Scientist: The starting design is a 118-residue nanobody against the quinol monooxygenase YgiN from Microbulbifer.

Target: MDGYTVSVVFEANNDQVEEMEEVVKDVYLPSIRESGMREYRWYRSRQNPNTFLLFMTWDSQAAFQAHVNTPHIQKAEADFVSKGILVKPAPESYWQYIKP

Starting nanobody: QVQLQESGGGLVQAGGSLRLSCAGSGRGFTKLVTAWFRQAPGKEREFVSSIIWDGSATVYRDSVKGRFTIARDNAANAVYLQMNSLKPEDTAVYYCAAFRVFEPQSYWGQGTQVTVSS

Numbering runs sequentially along each chain, without an antibody scheme. How does the binder sit?

Colleague: All structures and binding effects here are computed, not measured. The binder's CDR3 reaches between the target's strands and helices, with Val101, Phe102 and Pro104 against largely hydrophobic surfaces and Arg100 making polar contacts. CDR1, CDR2 and two framework phenylalanines cover the target's helix around Val81 and the following loop.

Scientist: The binder's Phe99 rests on target Val87, and its Gln105 grazes Tyr94, both from CDR3. Does F99Y+Q105R disrupt association?

Colleague: No, association is predicted to improve, and this mutant becomes the parent. Tyr99 has no stable contact, and Arg105 still only grazes Tyr94. Binder Ala57 gains target Val81, while framework Phe37 loses Leu86. These contacts don't explain the gain, and neither mutation can be credited alone.

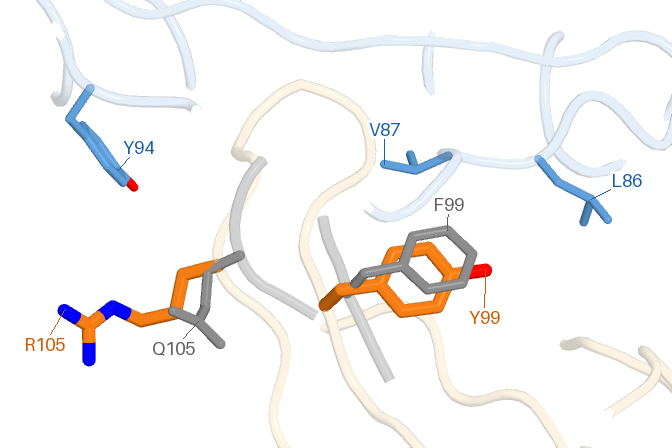
F99Y+Q105R near target Leu86, Val87 and Tyr94, with old side chains gray, new ones orange and target residues blue. In every panel, a dashed line is a polar contact in that particular model; the description keeps to bonds found in a majority of the models.

Scientist: Binder Phe102 nestles among target Phe10, Val27, Trp42, Leu54, Ile73, Ala76, Glu77 and Phe80. Is F102L a poorer binder than the parent?

Colleague: Yes, far poorer in the prediction, with no reliable placement on the target. Leucine is hydrophobic too, but this pocket probably needs the larger, flat ring to fill it.

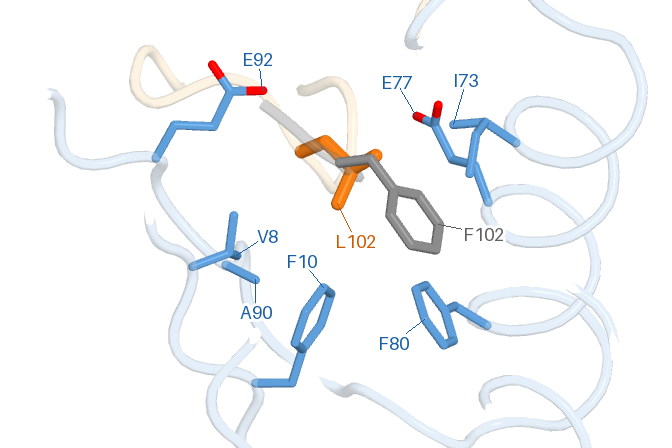
F102L with target Phe10, Ile73, Glu77 and Phe80.

Scientist: Pro104, in CDR3, lies on the target's strands at Val6, Val8, Ser93 and Tyr94. Briefly, what should P104D do?

Colleague: It is expected to diminish binding greatly. The binder shifts, leaving Asp104 against Pro91. Binder Val101 and Phe102 make new backbone hydrogen bonds with target Ala90 and Glu92, but these don't compensate. Proline likely supplies both a nonpolar ring and a backbone constraint that shapes the loop.

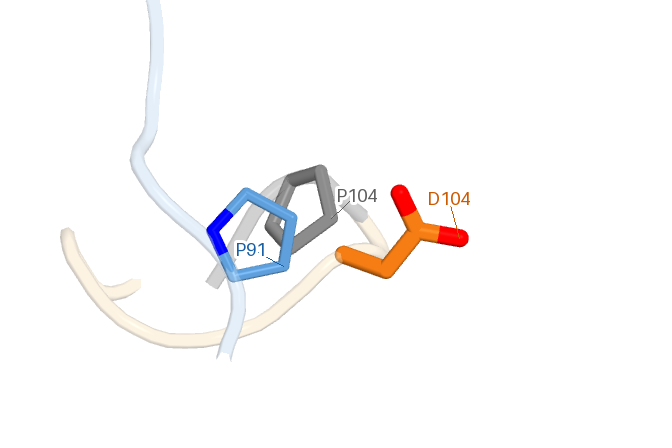
P104D near target Pro91, with the old binder laid onto the new pose.

Scientist: Ser50, in CDR2, just brushes target Val81. Binder Arg100 lies against Val68 and Glu77, hydrogen-bonds to Asn69 and the Val68 backbone, and forms a salt bridge with Glu77. What is the net effect of S50F+R100H?

Colleague: A large predicted loss, with no dependable pose. Histidine is shorter than arginine and mostly uncharged, so it may fail to sustain those bonds. A bulky Phe50 could also crowd the interface, and this mutant can't separate the two.

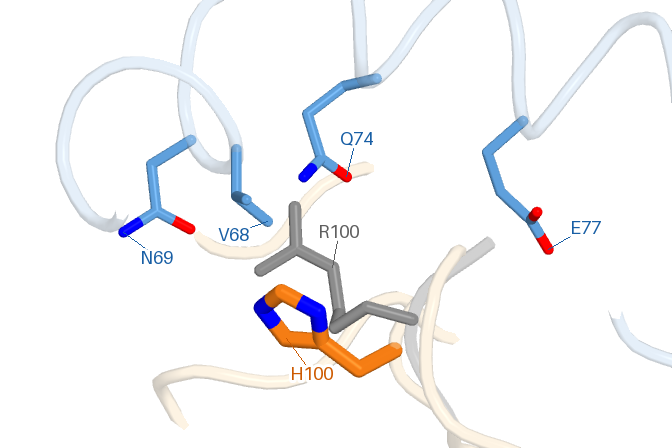
R100H with target Val68, Asn69, Gln74 and Glu77.

Scientist: Val33, in CDR1, touches target Val81. What does V33M do to affinity?

Colleague: It reduces predicted affinity. Met33 still touches Val81, and binder Arg105 settles on Tyr94, but binder Val59 loses Gly84. The longer side chain may fit less neatly here, though the contacts give no clear cause.

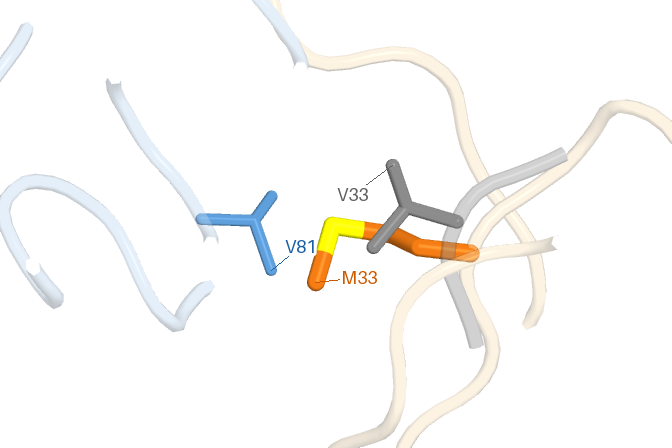
V33M beside target Val81.

Scientist: Does R100N, at the arginine that bonds to target Val68, Asn69 and Glu77, disrupt association?

Colleague: Yes, severely, according to the prediction. Asn100 only skims Val68 and Glu77, without the hydrogen bonds or salt bridge. This mutant isolates position 100 and suggests that polarity is insufficient without arginine's reach and positive charge.

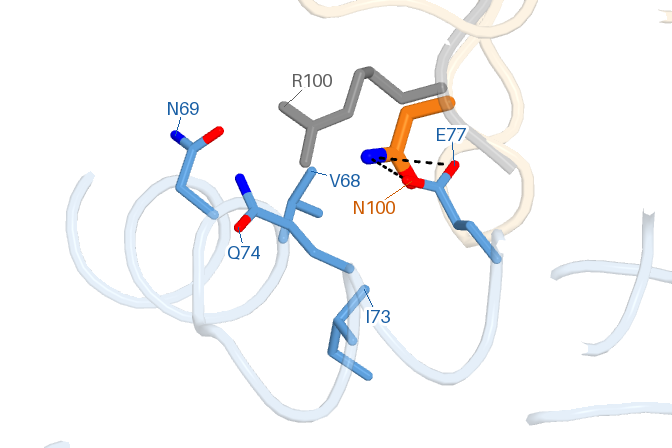
R100N with target Val68, Asn69 and Glu77.

Scientist: In the parent, Ile52 of CDR2 sits against the target's helix at Glu77 and Ala78. Is I52L a poorer binder?

Colleague: No, it is predicted to be a better one, and it becomes the parent, keeping Tyr99 and Arg105. Leu52 touches the same two residues, so the contacts don't explain the gain. Moving the branch away from the backbone may let the side chain settle more comfortably.

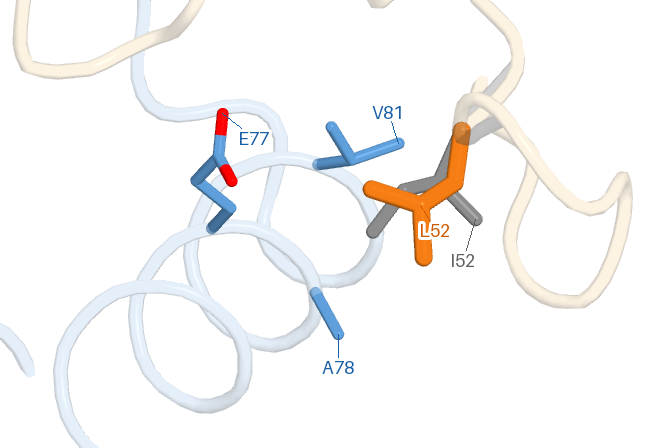
I52L with target Glu77, Ala78 and Val81.

Scientist: In this parent, Phe102 occupies the target pocket lined by Phe10, Trp42, Leu54, Ile73, Ala76, Glu77 and Phe80. What is expected of F102L here?

Colleague: Greatly diminished binding is expected again. Leu102 keeps only Phe10 of those partners, and also meets Glu92, with a hydrogen bond between their backbones. The same result in two parents supports the idea that leucine fills the pocket poorly.

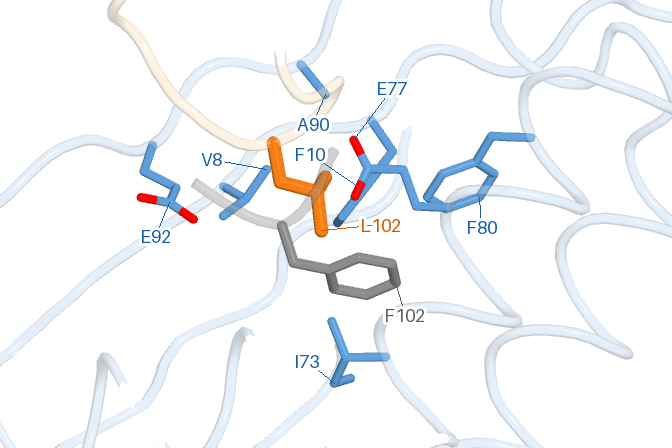
F102L with target Phe10, Glu77, Phe80 and Glu92.

Scientist: What is the net effect of P104V, at the proline covering target Val6, Val8, Ser93 and Tyr94?

Colleague: A large net loss in computed binding. The binder slides and Val104 ends up against Pro91, while binder Phe47, Leu52 and Trp53 lose Leu86, Glu77 and Gln74, respectively. Valine is nonpolar and similar in size, so proline's shape and rigidity probably matter beyond its hydrophobicity.

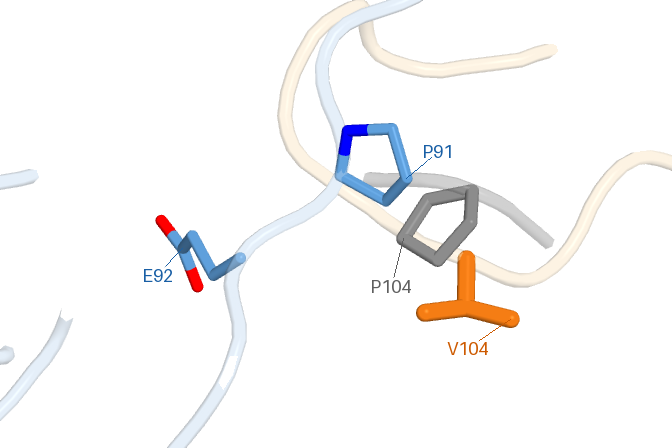
P104V near target Pro91 and Glu92, with the old binder laid onto the new pose.

Scientist: And what does P104N, at that same proline on the strands, do to affinity?

Colleague: It sharply reduces modelled affinity. Asn104 hydrogen-bonds with target Glu92 and still touches Tyr94, but gives up Val6, Val8 and Ser93. Added polar bonds apparently cannot replace the ring's fit.

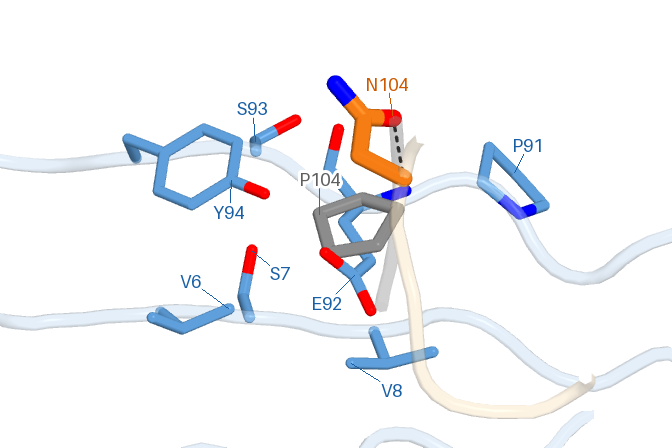
P104N with target Val6, Val8, Glu92, Ser93 and Tyr94.

Scientist: Binder Val33 contacts target Val81, and Tyr99 has only a glancing contact with Val87. Does V33I+Y99Q disrupt association?

Colleague: Yes, it is predicted to be badly disrupted. Yet Ile33 keeps Val81 and adds Glu77, and both Gln99 and binder Val101 lie against Val87, so the contacts don't explain it. Extra bulk at 33 or loss of an aromatic ring supporting CDR3 could be responsible.

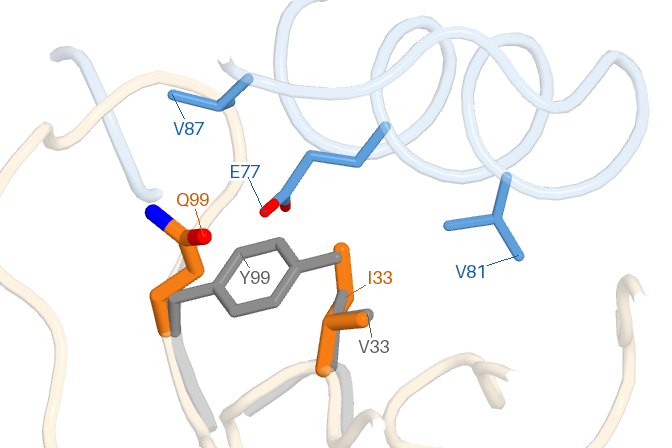
V33I+Y99Q with target Glu77, Val81 and Val87.

Scientist: Binder Val33 and Leu52 together cover target Glu77, Ala78 and Val81. Is V33A+L52G a poorer binder?

Colleague: Yes, a much poorer one in the prediction, and it takes a different pose. Ala33 has no lasting contact, and Gly52 only brushes Gln74. Trimming both side chains probably removes the nonpolar support against this helix, though their separate shares are unknown.

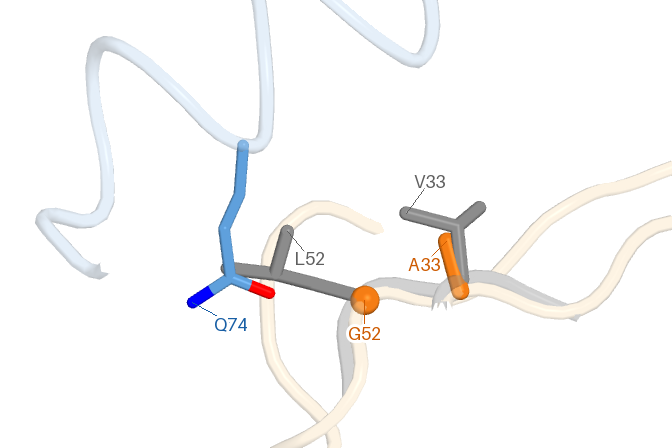
V33A+L52G near target Gln74, with the old binder laid onto the new pose.

Scientist: Trp53, in CDR2, leans on target Gln74. In short, what should W53P do?

Colleague: It is expected to diminish binding. Pro53 merely grazes Glu77. Binder Val33 and Leu52 pick up helix contacts, but Ala57 loses Val81 and Phe102 loses Glu77. Proline removes a broad aromatic surface and may also distort CDR2.

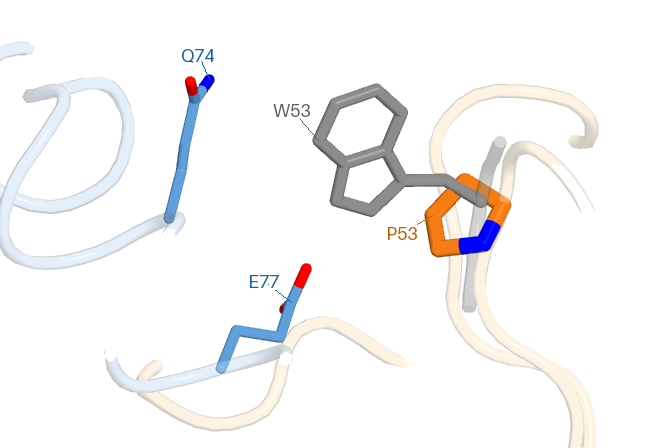
W53P with target Gln74 and Glu77.

Scientist: Leu52 rests on target Glu77 and Ala78. What is the net effect of L52M?

Colleague: Essentially none is predicted, so the parent keeps leucine. Met52 retains both contacts and adds Val81, while binder Glu103 loses a hydrogen bond to Gln65. The spot seems to accept either of these nonpolar side chains, neither of which branches next to the backbone.

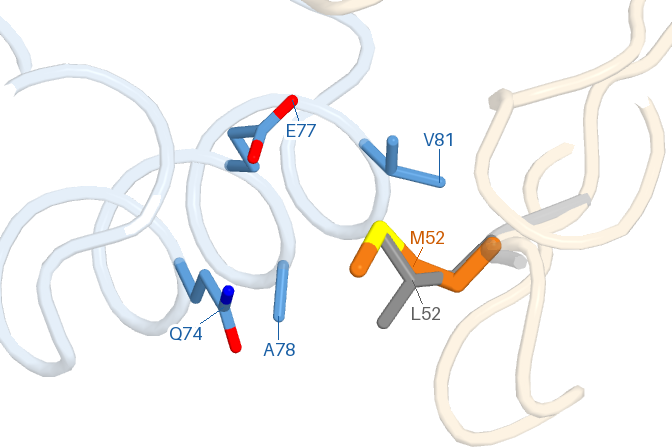
L52M with target Gln74, Glu77, Ala78 and Val81.

Scientist: Back at Pro104, which sits on target Val6, Val8, Ser93 and Tyr94, what does P104S do to affinity?

Colleague: It lowers predicted affinity steeply. The pose shifts much as with aspartate and valine, putting Ser104 against Pro91 and forming backbone hydrogen bonds to target Ala90 and Glu92. Charged, nonpolar and polar replacements all fare badly, which points to proline's ring itself.

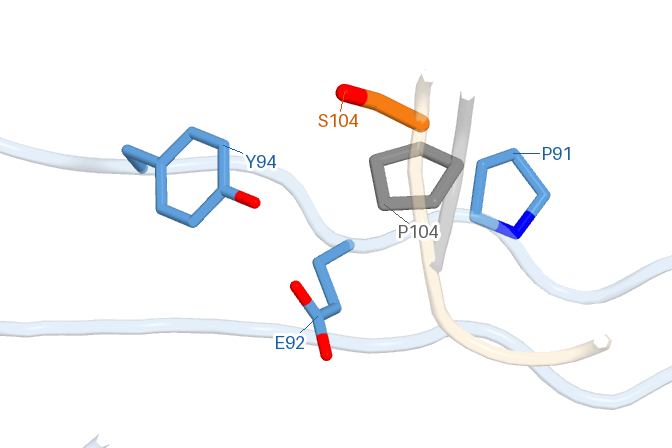
P104S near target Pro91, Glu92 and Tyr94, with the old binder laid onto the new pose.

Scientist: Binder Ser50 makes only slight contact with target Val81. Does S50D disrupt association?

Colleague: No, predicted association is about unchanged, and the parent stays. Asp50 lies against Val81. Binder Phe37 gains Lys88 and Pro89, Tyr99 gains Pro89, and Phe47 loses Leu86. The position appears to tolerate a small charged residue without benefiting from it.

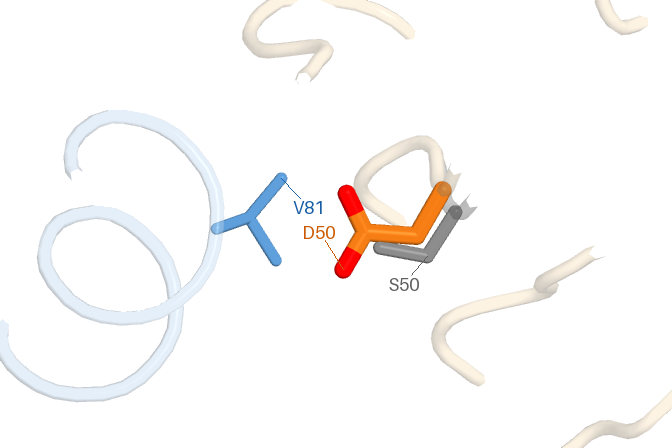
S50D beside target Val81.

Scientist: Binder Val101 touches target Phe10, Glu77 and Phe80, with its backbone hydrogen-bonded to Glu77, and Phe102 fills the adjoining pocket. Is V101S+F102Y a poorer binder?

Colleague: Yes, it is predicted to be far poorer, and no convincing pose emerges. Each mutation puts a hydroxyl into largely hydrophobic surroundings, where burial is costly without a partner. Either or both could be responsible.

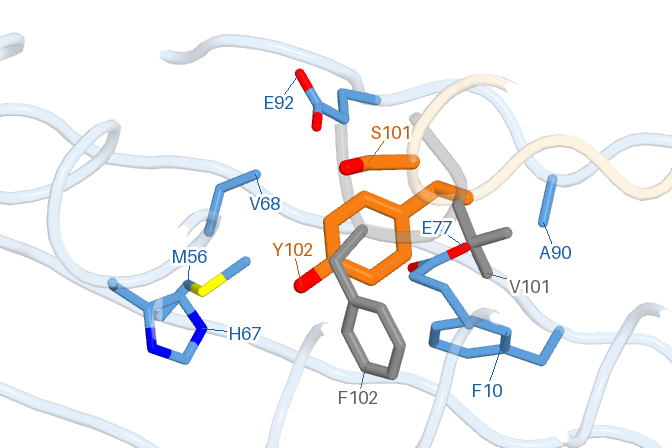
V101S+F102Y with target Phe10, Met56, Val68 and Glu77.

Scientist: Binder Tyr99 skims target Val87, while Phe102 sits among Phe10, Trp42, Phe80 and their neighbors. What is expected of Y99P+F102V?

Colleague: A major drop in binding is expected, and the binder can't be placed reliably. Valine is smaller still than leucine, so an underfilled pocket is plausible, but Pro99 could also bend the base of CDR3.

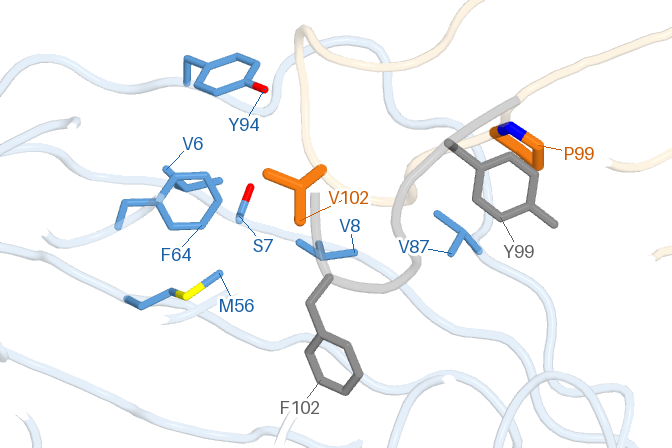
Y99P+F102V laid onto the earlier design's pose, with target Val6, Val8, Phe64 and Val87.

Scientist: Val59, in CDR2, contacts target Val81 and Gly84. What is the net effect of V59E?

Colleague: A net gain in predicted binding, so this mutant becomes the parent. Glu59 keeps only Gly84 and forms no salt bridge. Binder Phe37 gains Lys88 and Pro89, Tyr99 gains Pro89, and Phe47 loses Leu86. The same rearrangement brings no benefit with S50D, so the contacts leave this gain unexplained.

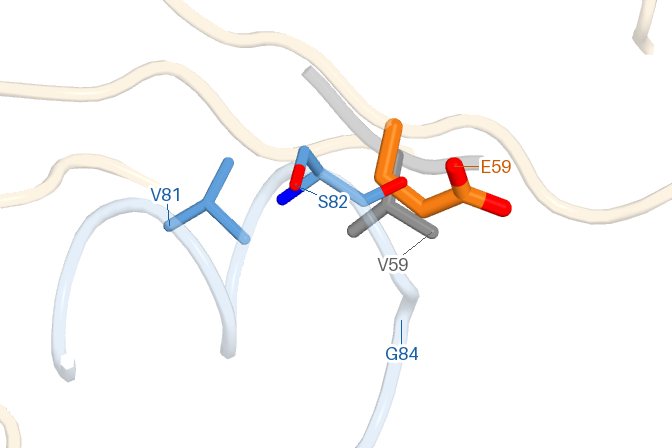
V59E with target Val81, Ser82 and Gly84.

Scientist: Which design is best overall?

Colleague: The one carrying I52L+V59E+F99Y+Q105R, predicted to bind far better than the start, with a confidently modelled interface. In this complex, binder Arg105 lies against target Tyr94 and forms a salt bridge with Glu92.

Its sequence is: QVQLQESGGGLVQAGGSLRLSCAGSGRGFTKLVTAWFRQAPGKEREFVSSILWDGSATEYRDSVKGRFTIARDNAANAVYLQMNSLKPEDTAVYYCAAYRVFEPRSYWGQGTQVTVSS

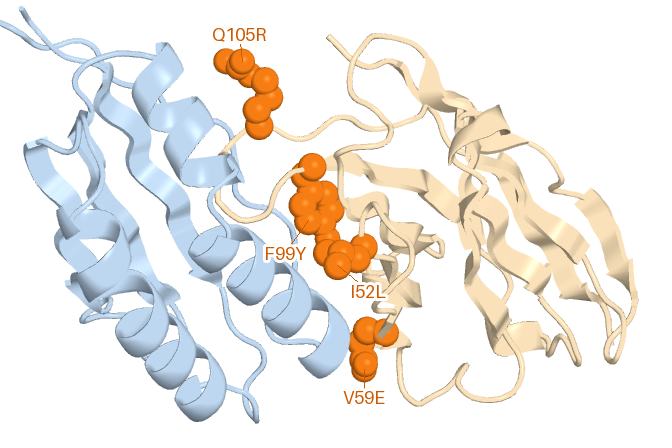
The whole final complex, with the target pale blue, the binder pale orange and side chains that differ from the start as orange spheres.

Scientist: So what does this target want from a binder?

Colleague: The predictions favor letting CDR3 carry the interface: a long, positive arginine at 100 for target Val68, Asn69 and Glu77, phenylalanine at 102 for the hydrophobic pocket, and proline at 104 for the strands. They also support keeping nonpolar valine at 101, though it is never changed alone. Against the target's helix, they favor compact valine at 33, leucine or methionine at 52, and tryptophan over proline at 53. Glutamate at 59 and the pairing of Tyr99 with Arg105 are favored for less clear reasons.

They argue against shrinking the pocket residue, shortening Arg100, replacing Pro104, adding hydroxyls at 101 and 102 together, or trimming 33 and 52 together. New hydrogen bonds do not make up for losing the nonpolar fit in any of these predictions.